Interviewer: The target is the C1q domain of mouse Multimerin-2: ETGSPVAFYAGSSEGATALQMVKFNTTSINVGSSYFPEHGYFRAPKRGVYLFAVSITFGPGPGMGQLVFEGHHRVPVYSTEQRGGSTATTFAMVELQKGERAWFELIQGSATKGSQPGTAFGGFLMFKT

The starting minibinder is: MKELNKSPEEFLIENFKNALKIYRKYKKKGKYDDPELKKIAKLGLSLILAFFLNQDFKNKEEVFKELYKEADSDDEKEIFKNALKILAEKKKK

Computed backbone of the complex, before any changes:
Amino acid sequence: ETGSPVAFYAGSSEGATALQMVKFNTTSINVGSSYFPEHGYFRAPKRGVYLFAVSITFGPGPGMGQLVFEGHHRVPVYSTEQRGGSTATTFAMVELQKGERAWFELIQGSATKGSQPGTAFGGFLMFKT
Amino acid sequence: MKELNKSPEEFLIENFKNALKIYRKYKKKGKYDDPELKKIAKLGLSLILAFFLNQDFKNKEEVFKELYKEADSDDEKEIFKNALKILAEKKKK
């Protein structure tokens, strides 16, 4: 049983600097209303296997962030580019329980706003478990 | 905290292995008897694999040769065989 679709995709209108959860607040897809742009996290509405992607355009200097899955492993994103404007992307396939959240934390450096060039976070339910 | 406990290469390998673990878990549970779910699961694993293939670290080919030898289904063998083909094509270009 696949259930109702769940998918989201959001960019960042303001960017971010290190030591915070990045708020991806410019939502373009929010099927199933499970992404919360005012807070910057996705909350799984049902137990399942999900695919997530994040793309970060870093500012000058070293950059680091991570996808965080509540109660699970973390998936890092790195940039060593000195000039800035370099974009790094990662994907994760994760099983989430109902109510578990996913978000992106910026650990070092800065992330530019998502409209141009892209800083974005998205994901979808692959299948219920 | 400025650095993680693992190298970038270790995180990449762990990320792929976690995806493979999930894929195998639900294969064992019979979830892929539904051909649409099998298609989605294969595509998800293949996307994580494609991302892994585009990262710059040594011994990628050796990792996939071992994964191919240890694959527990034709679906996994196909996925890893395609990965090795992609790596071979990149060497020619």

Designer: Every structure and outcome here is computed from a model of the binding interface, not measured.

Interviewer: The first substitution is Ala41 to Val, in the binder's second helix, where alanine only grazes the target's Met126 and Phe127. Does the variant gain or lose predicted affinity relative to the start?

Designer: It gains predicted affinity and becomes the running best. Val41 rests against the target's Met93 and Phe127, although binder Lys31 loses its contacts with target Phe127 and Lys128. Two extra methyl groups probably fill a small hydrophobic gap.

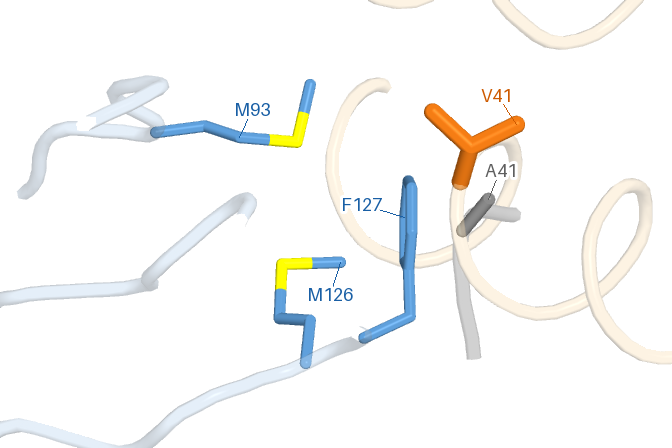
Ala41 to Val beside target Met93, Met126 and Phe127, with the old side chain gray, the new one orange and target residues blue. The close-ups each come from a single predicted structure, whose polar contacts are dashed; some don't hold up in repeat predictions, and the text doesn't count them.

Interviewer: Next come Met1 to Ile, Tyr26 to Ile, Tyr32 to His and Leu47 to Met. In the binder's loops, Met1 touches target Leu19 and Tyr32 has no steady partner. Tyr26, in the first helix, lies against target Val49, Glu95, Phe127 and Thr129 and hydrogen-bonds to Glu95. Leu47, in the second, meets target Leu51 and Phe91. Is predicted binding worse than for the running best?

Designer: Yes, far worse, so none is kept. The binder can no longer be placed reliably, leaving no new contacts to interpret. Losing Tyr26's ring and hydrogen bond is a plausible cause, but the four changes cannot be separated.

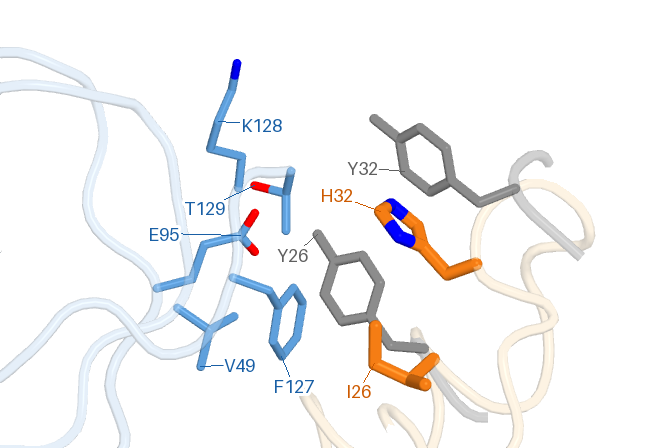
Tyr26 to Ile and Tyr32 to His, with target Val49, Glu95, Phe127, Lys128 and Thr129.

Interviewer: Leu45, in the binder's second helix, just brushes target Met93. Can Leu45 to Ile out-bind the running best?

Designer: No, it is predicted to fall short. Ile45 still only brushes Met93, while binder Met1 picks up contacts elsewhere. Branching near the backbone may suit this helical position less well, but the contacts don't explain the loss.

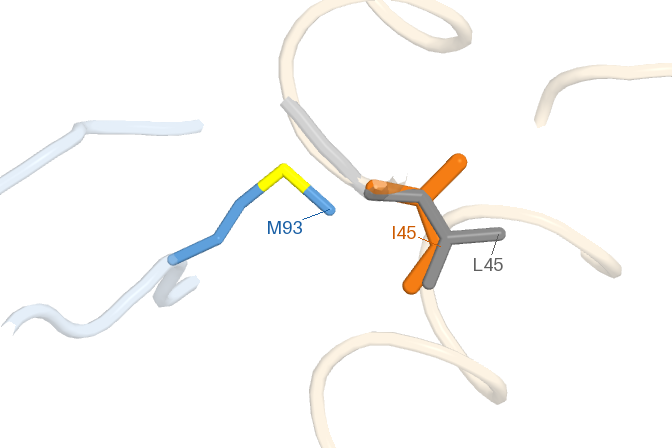
Leu45 to Ile beside target Met93.

Interviewer: Leu37, in the same helix, leans on target Phe127. Does Leu37 to Glu hold the target more firmly than the running best does?

Designer: No, less firmly in the prediction. Glu37 still reaches Phe127, but the binder's first helix loses packing against target His73, Arg74 and Pro76. A negative charge may be a poor neighbor for that aromatic ring.

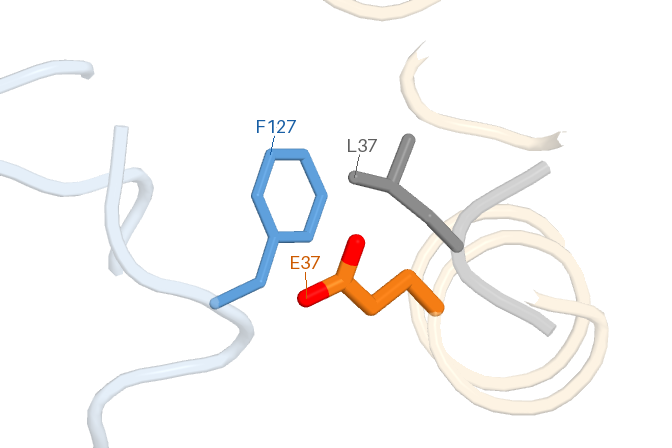
Leu37 to Glu beside target Phe127.

Interviewer: With leucine back against Phe127, what is the predicted binding consequence of Leu37 to Tyr?

Designer: Decline. Tyr37 also touches Phe127, but binder Phe11, Leu12 and Asn15 lose contacts with target Arg74, Pro76 and Val75, respectively. The broad, rigid ring may nudge the binder into a less favorable position.

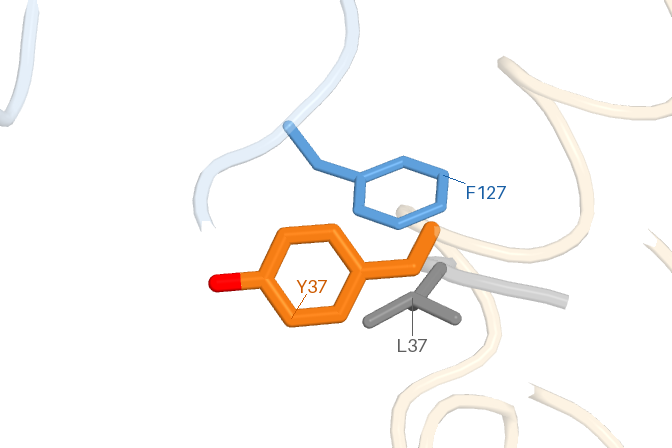
Leu37 to Tyr beside target Phe127.

Interviewer: Does Leu37 to Asp, at that same contact with Phe127, gain or lose affinity?

Designer: It loses predicted affinity, so leucine stays. Asp37 keeps the contact, while the binder's opening residues rearrange around target Tyr78 and lose contacts with Arg74 and Pro76. As with glutamate, an acidic group seems a poor replacement for leucine's hydrocarbon.

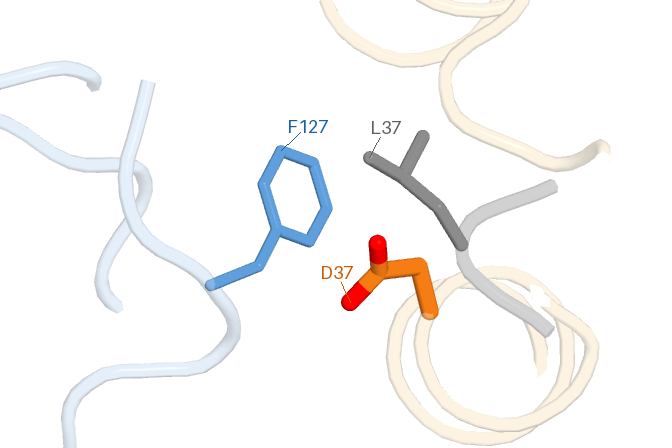
Leu37 to Asp beside target Phe127.

Interviewer: Phe11, in the binder's first helix, sits against target Arg74 and Pro76. Is the Phe11 to Tyr variant worse at binding?

Designer: No, it is predicted to be slightly better, and Tyr11 joins Val41 in the running best. The ring keeps both partners, and binder Leu4 gains a contact with target Gln66. The hydroxyl may suit these partly polar surroundings, though no new hydrogen bond appears.

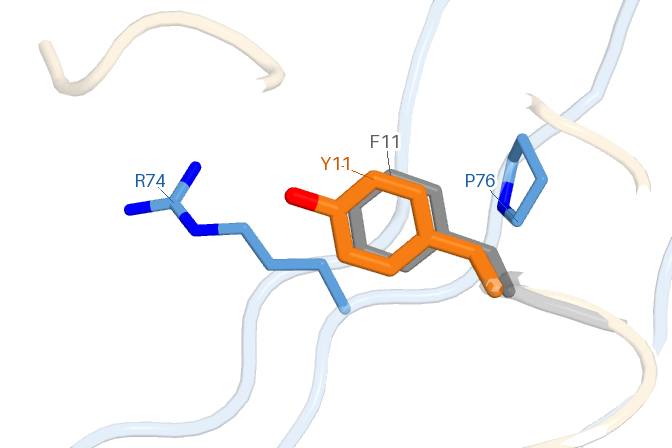
Phe11 to Tyr with target Arg74 and Pro76.

Interviewer: Now take Glu3 to Lys in the binder's opening loop, with Lys42 to Met, Leu45 to Ile and Phe52 to Val in its second helix. Leu45 grazes target Met93, and the others have no lasting contact. Can this variant out-bind the running best?

Designer: No, it roughly ties in the model and is set aside. Lys3 reaches target Ile107, Ile45 still grazes Met93, and Met42 and Val52 find no steady partner. Since Ile45 alone is unfavorable in an earlier variant, something here may offset it, but what is unclear.

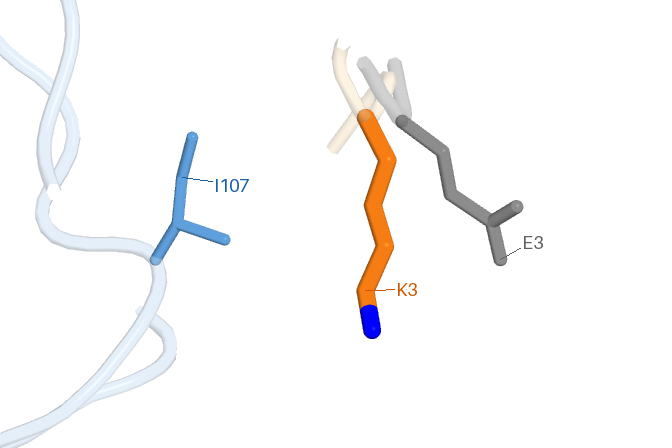
Glu3 to Lys beside target Ile107.

Interviewer: Another variant combines Asp33 to Lys and Ala71 to Val in binder loops, Phe51 to Ala in the second helix, and Lys90 to Ile in the fourth. Only Phe51 steadily touches the target, at Thr89, Thr90 and Phe91. Is the target held more firmly?

Designer: Yes, more firmly by prediction, and all four enter the running best. Ala51 touches only Phe91, and the other three still lack steady contacts. Binder Lys31 regains target Phe127 and its hydrogen bond to the Lys128 backbone. Removing the bulky ring might let the binder settle differently, but no single substitution can take the credit.

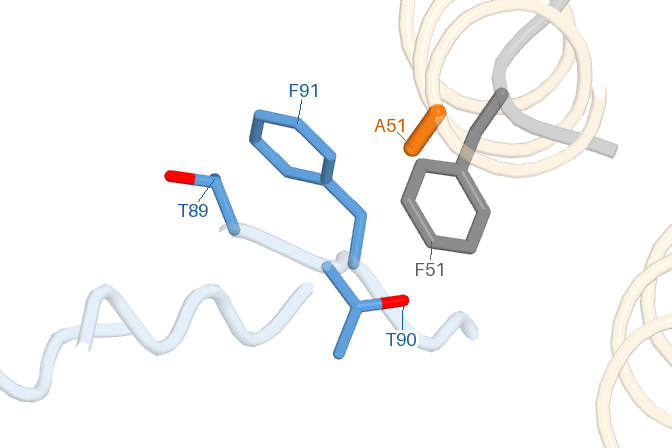
Phe51 to Ala with target Thr89, Thr90 and Phe91.

Interviewer: Asn15, in the binder's first helix, hydrogen-bonds to target His73 and the Phe91 backbone, and touches Val75 and Ala92. What does Asn15 to Ile do to predicted binding?

Designer: Decline. Ile15 keeps only the Val75 contact. Its side chain cannot form hydrogen bonds, so it probably removes a polar anchor. A new salt bridge from binder Glu3 to target Arg74 apparently doesn't make up for that.

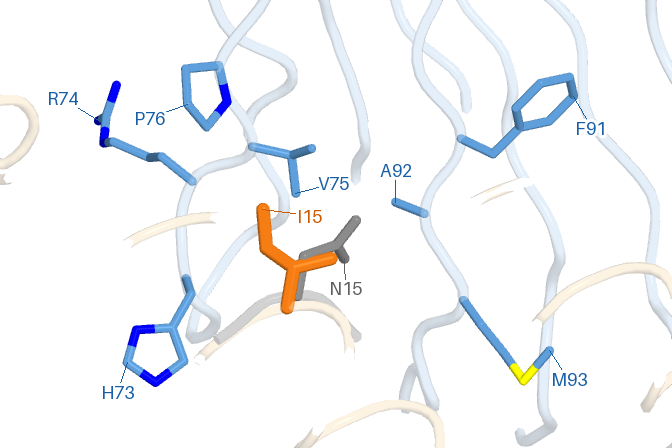
Asn15 to Ile among target His73, Arg74, Val75, Pro76, Phe91, Ala92 and Met93.

Interviewer: Binder Val41 now nestles against target Met93, Met126 and Phe127. Does Val41 to Leu gain or lose affinity?

Designer: It loses predicted affinity, so valine stays. Leu41 touches the same residues, but binder Lys31 loses its hydrogen bond to target Lys128, and binder Ile40 leaves target Phe124. The gap seems sized for valine, with alanine underfilling it and leucine pushing neighbors away.

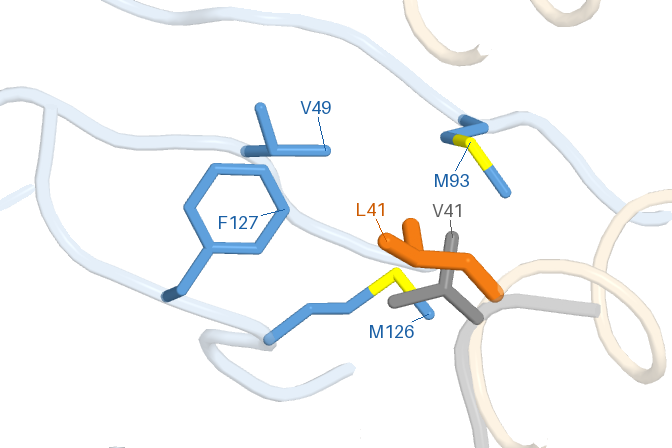
Val41 to Leu with target Val49, Met93, Met126 and Phe127.

Interviewer: Binder Ala51 touches target Phe91. Is the Ala51 to Asn variant worse at binding than the running best?

Designer: No, they're predicted to be comparable, and alanine stays. Asn51 keeps Phe91 and hydrogen-bonds to target Thr90 and the Thr89 backbone. However, binder Asn15 loses its bond to target His73, and binder Ile22 and Leu47 lose some packing. The gains and losses may cancel.

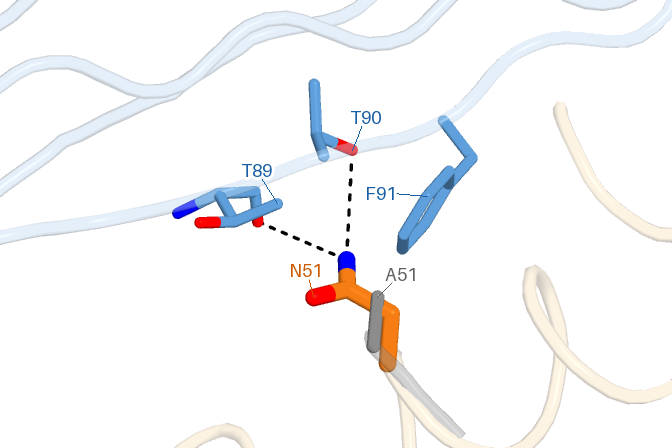
Ala51 to Asn with target Thr89, Thr90 and Phe91.

Interviewer: Returning to binder Leu37, still against target Phe127, can Leu37 to Lys out-bind the running best?

Designer: No, the prediction is about a tie, so leucine remains. Lys37 keeps the Phe127 contact, though binder Asn15 and Asn18 lose their hydrogen bonds to target His73. Lysine's flexible hydrocarbon stem may stand in for leucine better than an acid or a ring does, although those variants start from an earlier running best.

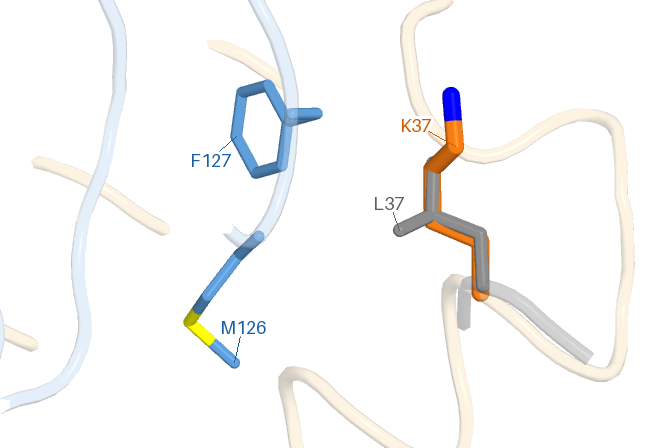
Leu37 to Lys with target Met126 and Phe127.

Interviewer: Lys81, in the binder's fourth helix, has no stable partner on the target. Does Lys81 to Glu leave the target bound more firmly?

Designer: No, about as firmly in the model, and it isn't kept. Glu81 has no stable partner either, so the charge reversal is probably too far from the interface to matter.

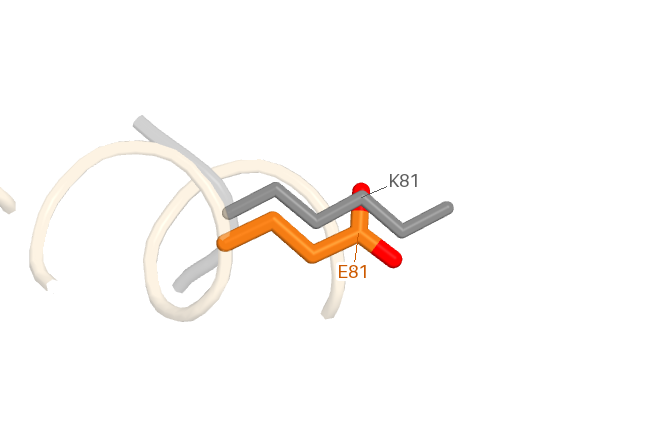
Lys81 to Glu, with no target residue near enough to draw.

Interviewer: Leu4, in the binder's opening loop, touches target Arg74. What verdict describes the predicted effect of Leu4 to His on binding?

Designer: Negligible, so leucine stays. His4 makes no steady contact, and binder Met1 lets go of target Leu19, Gln20 and Glu105, while binder Pro8 and Gln55 gain contacts. This loop changes partners readily between variants, which suggests it contributes little.

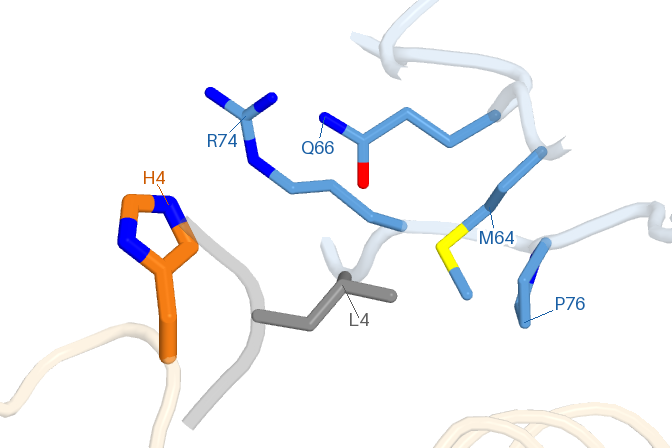
Leu4 to His with target Met64, Gln66, Arg74 and Pro76.

Interviewer: Ser73 sits in a binder loop without any lasting target contact. Is the Ser73 to Lys variant worse at binding?

Designer: No, predicted binding is comparable, and the running best is unchanged. Lys73 also stays clear of the target, which probably explains the tie despite a few added contacts near the start of the binder.

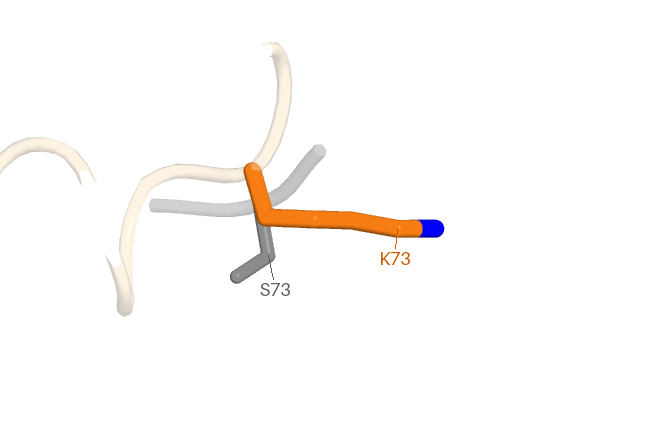
Ser73 to Lys, with no target residue near enough to draw.

Interviewer: Which design is best overall?

Designer: The one carrying Phe11 to Tyr, Asp33 to Lys, Ala41 to Val, Phe51 to Ala, Ala71 to Val and Lys90 to Ile. It is predicted to bind far better than the start, with a confidently modelled interface. Its sequence is: MKELNKSPEEYLIENFKNALKIYRKYKKKGKYKDPELKKIVKLGLSLILAAFLNQDFKNKEEVFKELYKEVDSDDEKEIFKNALKILAEIKKK

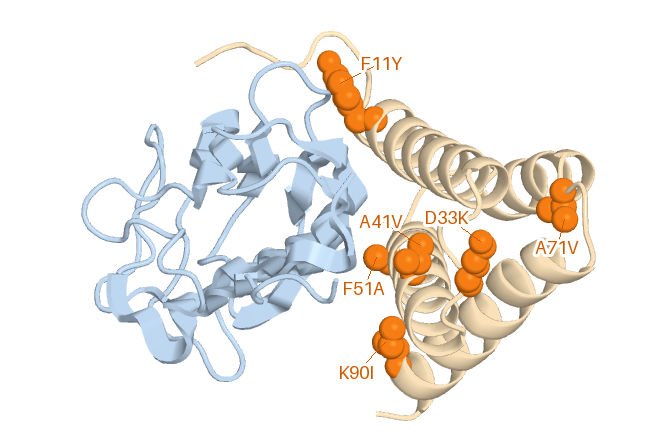
The final complex, with the target pale blue, the binder pale orange and side chains that differ from the start as orange spheres.

Interviewer: What does this target want from a binder?

Designer: The predictions favor closely fitted hydrophobic side chains over the target's Phe91, Met93, Met126 and Phe127. On the binder, that means valine at 41 rather than alanine or leucine, and leucine at 37, where lysine is tolerated. Binder Ala19, Ile22, Leu47 and Ile48 extend this packing, though none is tested alone.

Around that patch, they favor keeping Asn15 for its hydrogen bonds, and slightly prefer tyrosine at 11, against target Pro76. Binder Lys25 and Tyr26 engage target Glu95, and binder Lys31 bonds to the target's Lys128 backbone, although their individual contributions are not isolated. Position 51 needs no large ring, as alanine and asparagine both serve.

They disfavor acids or tyrosine at 37, isoleucine at 15, and isoleucine alone at 45. Replacing Tyr26 looks risky, and single charge changes away from the interface bring no predicted gain.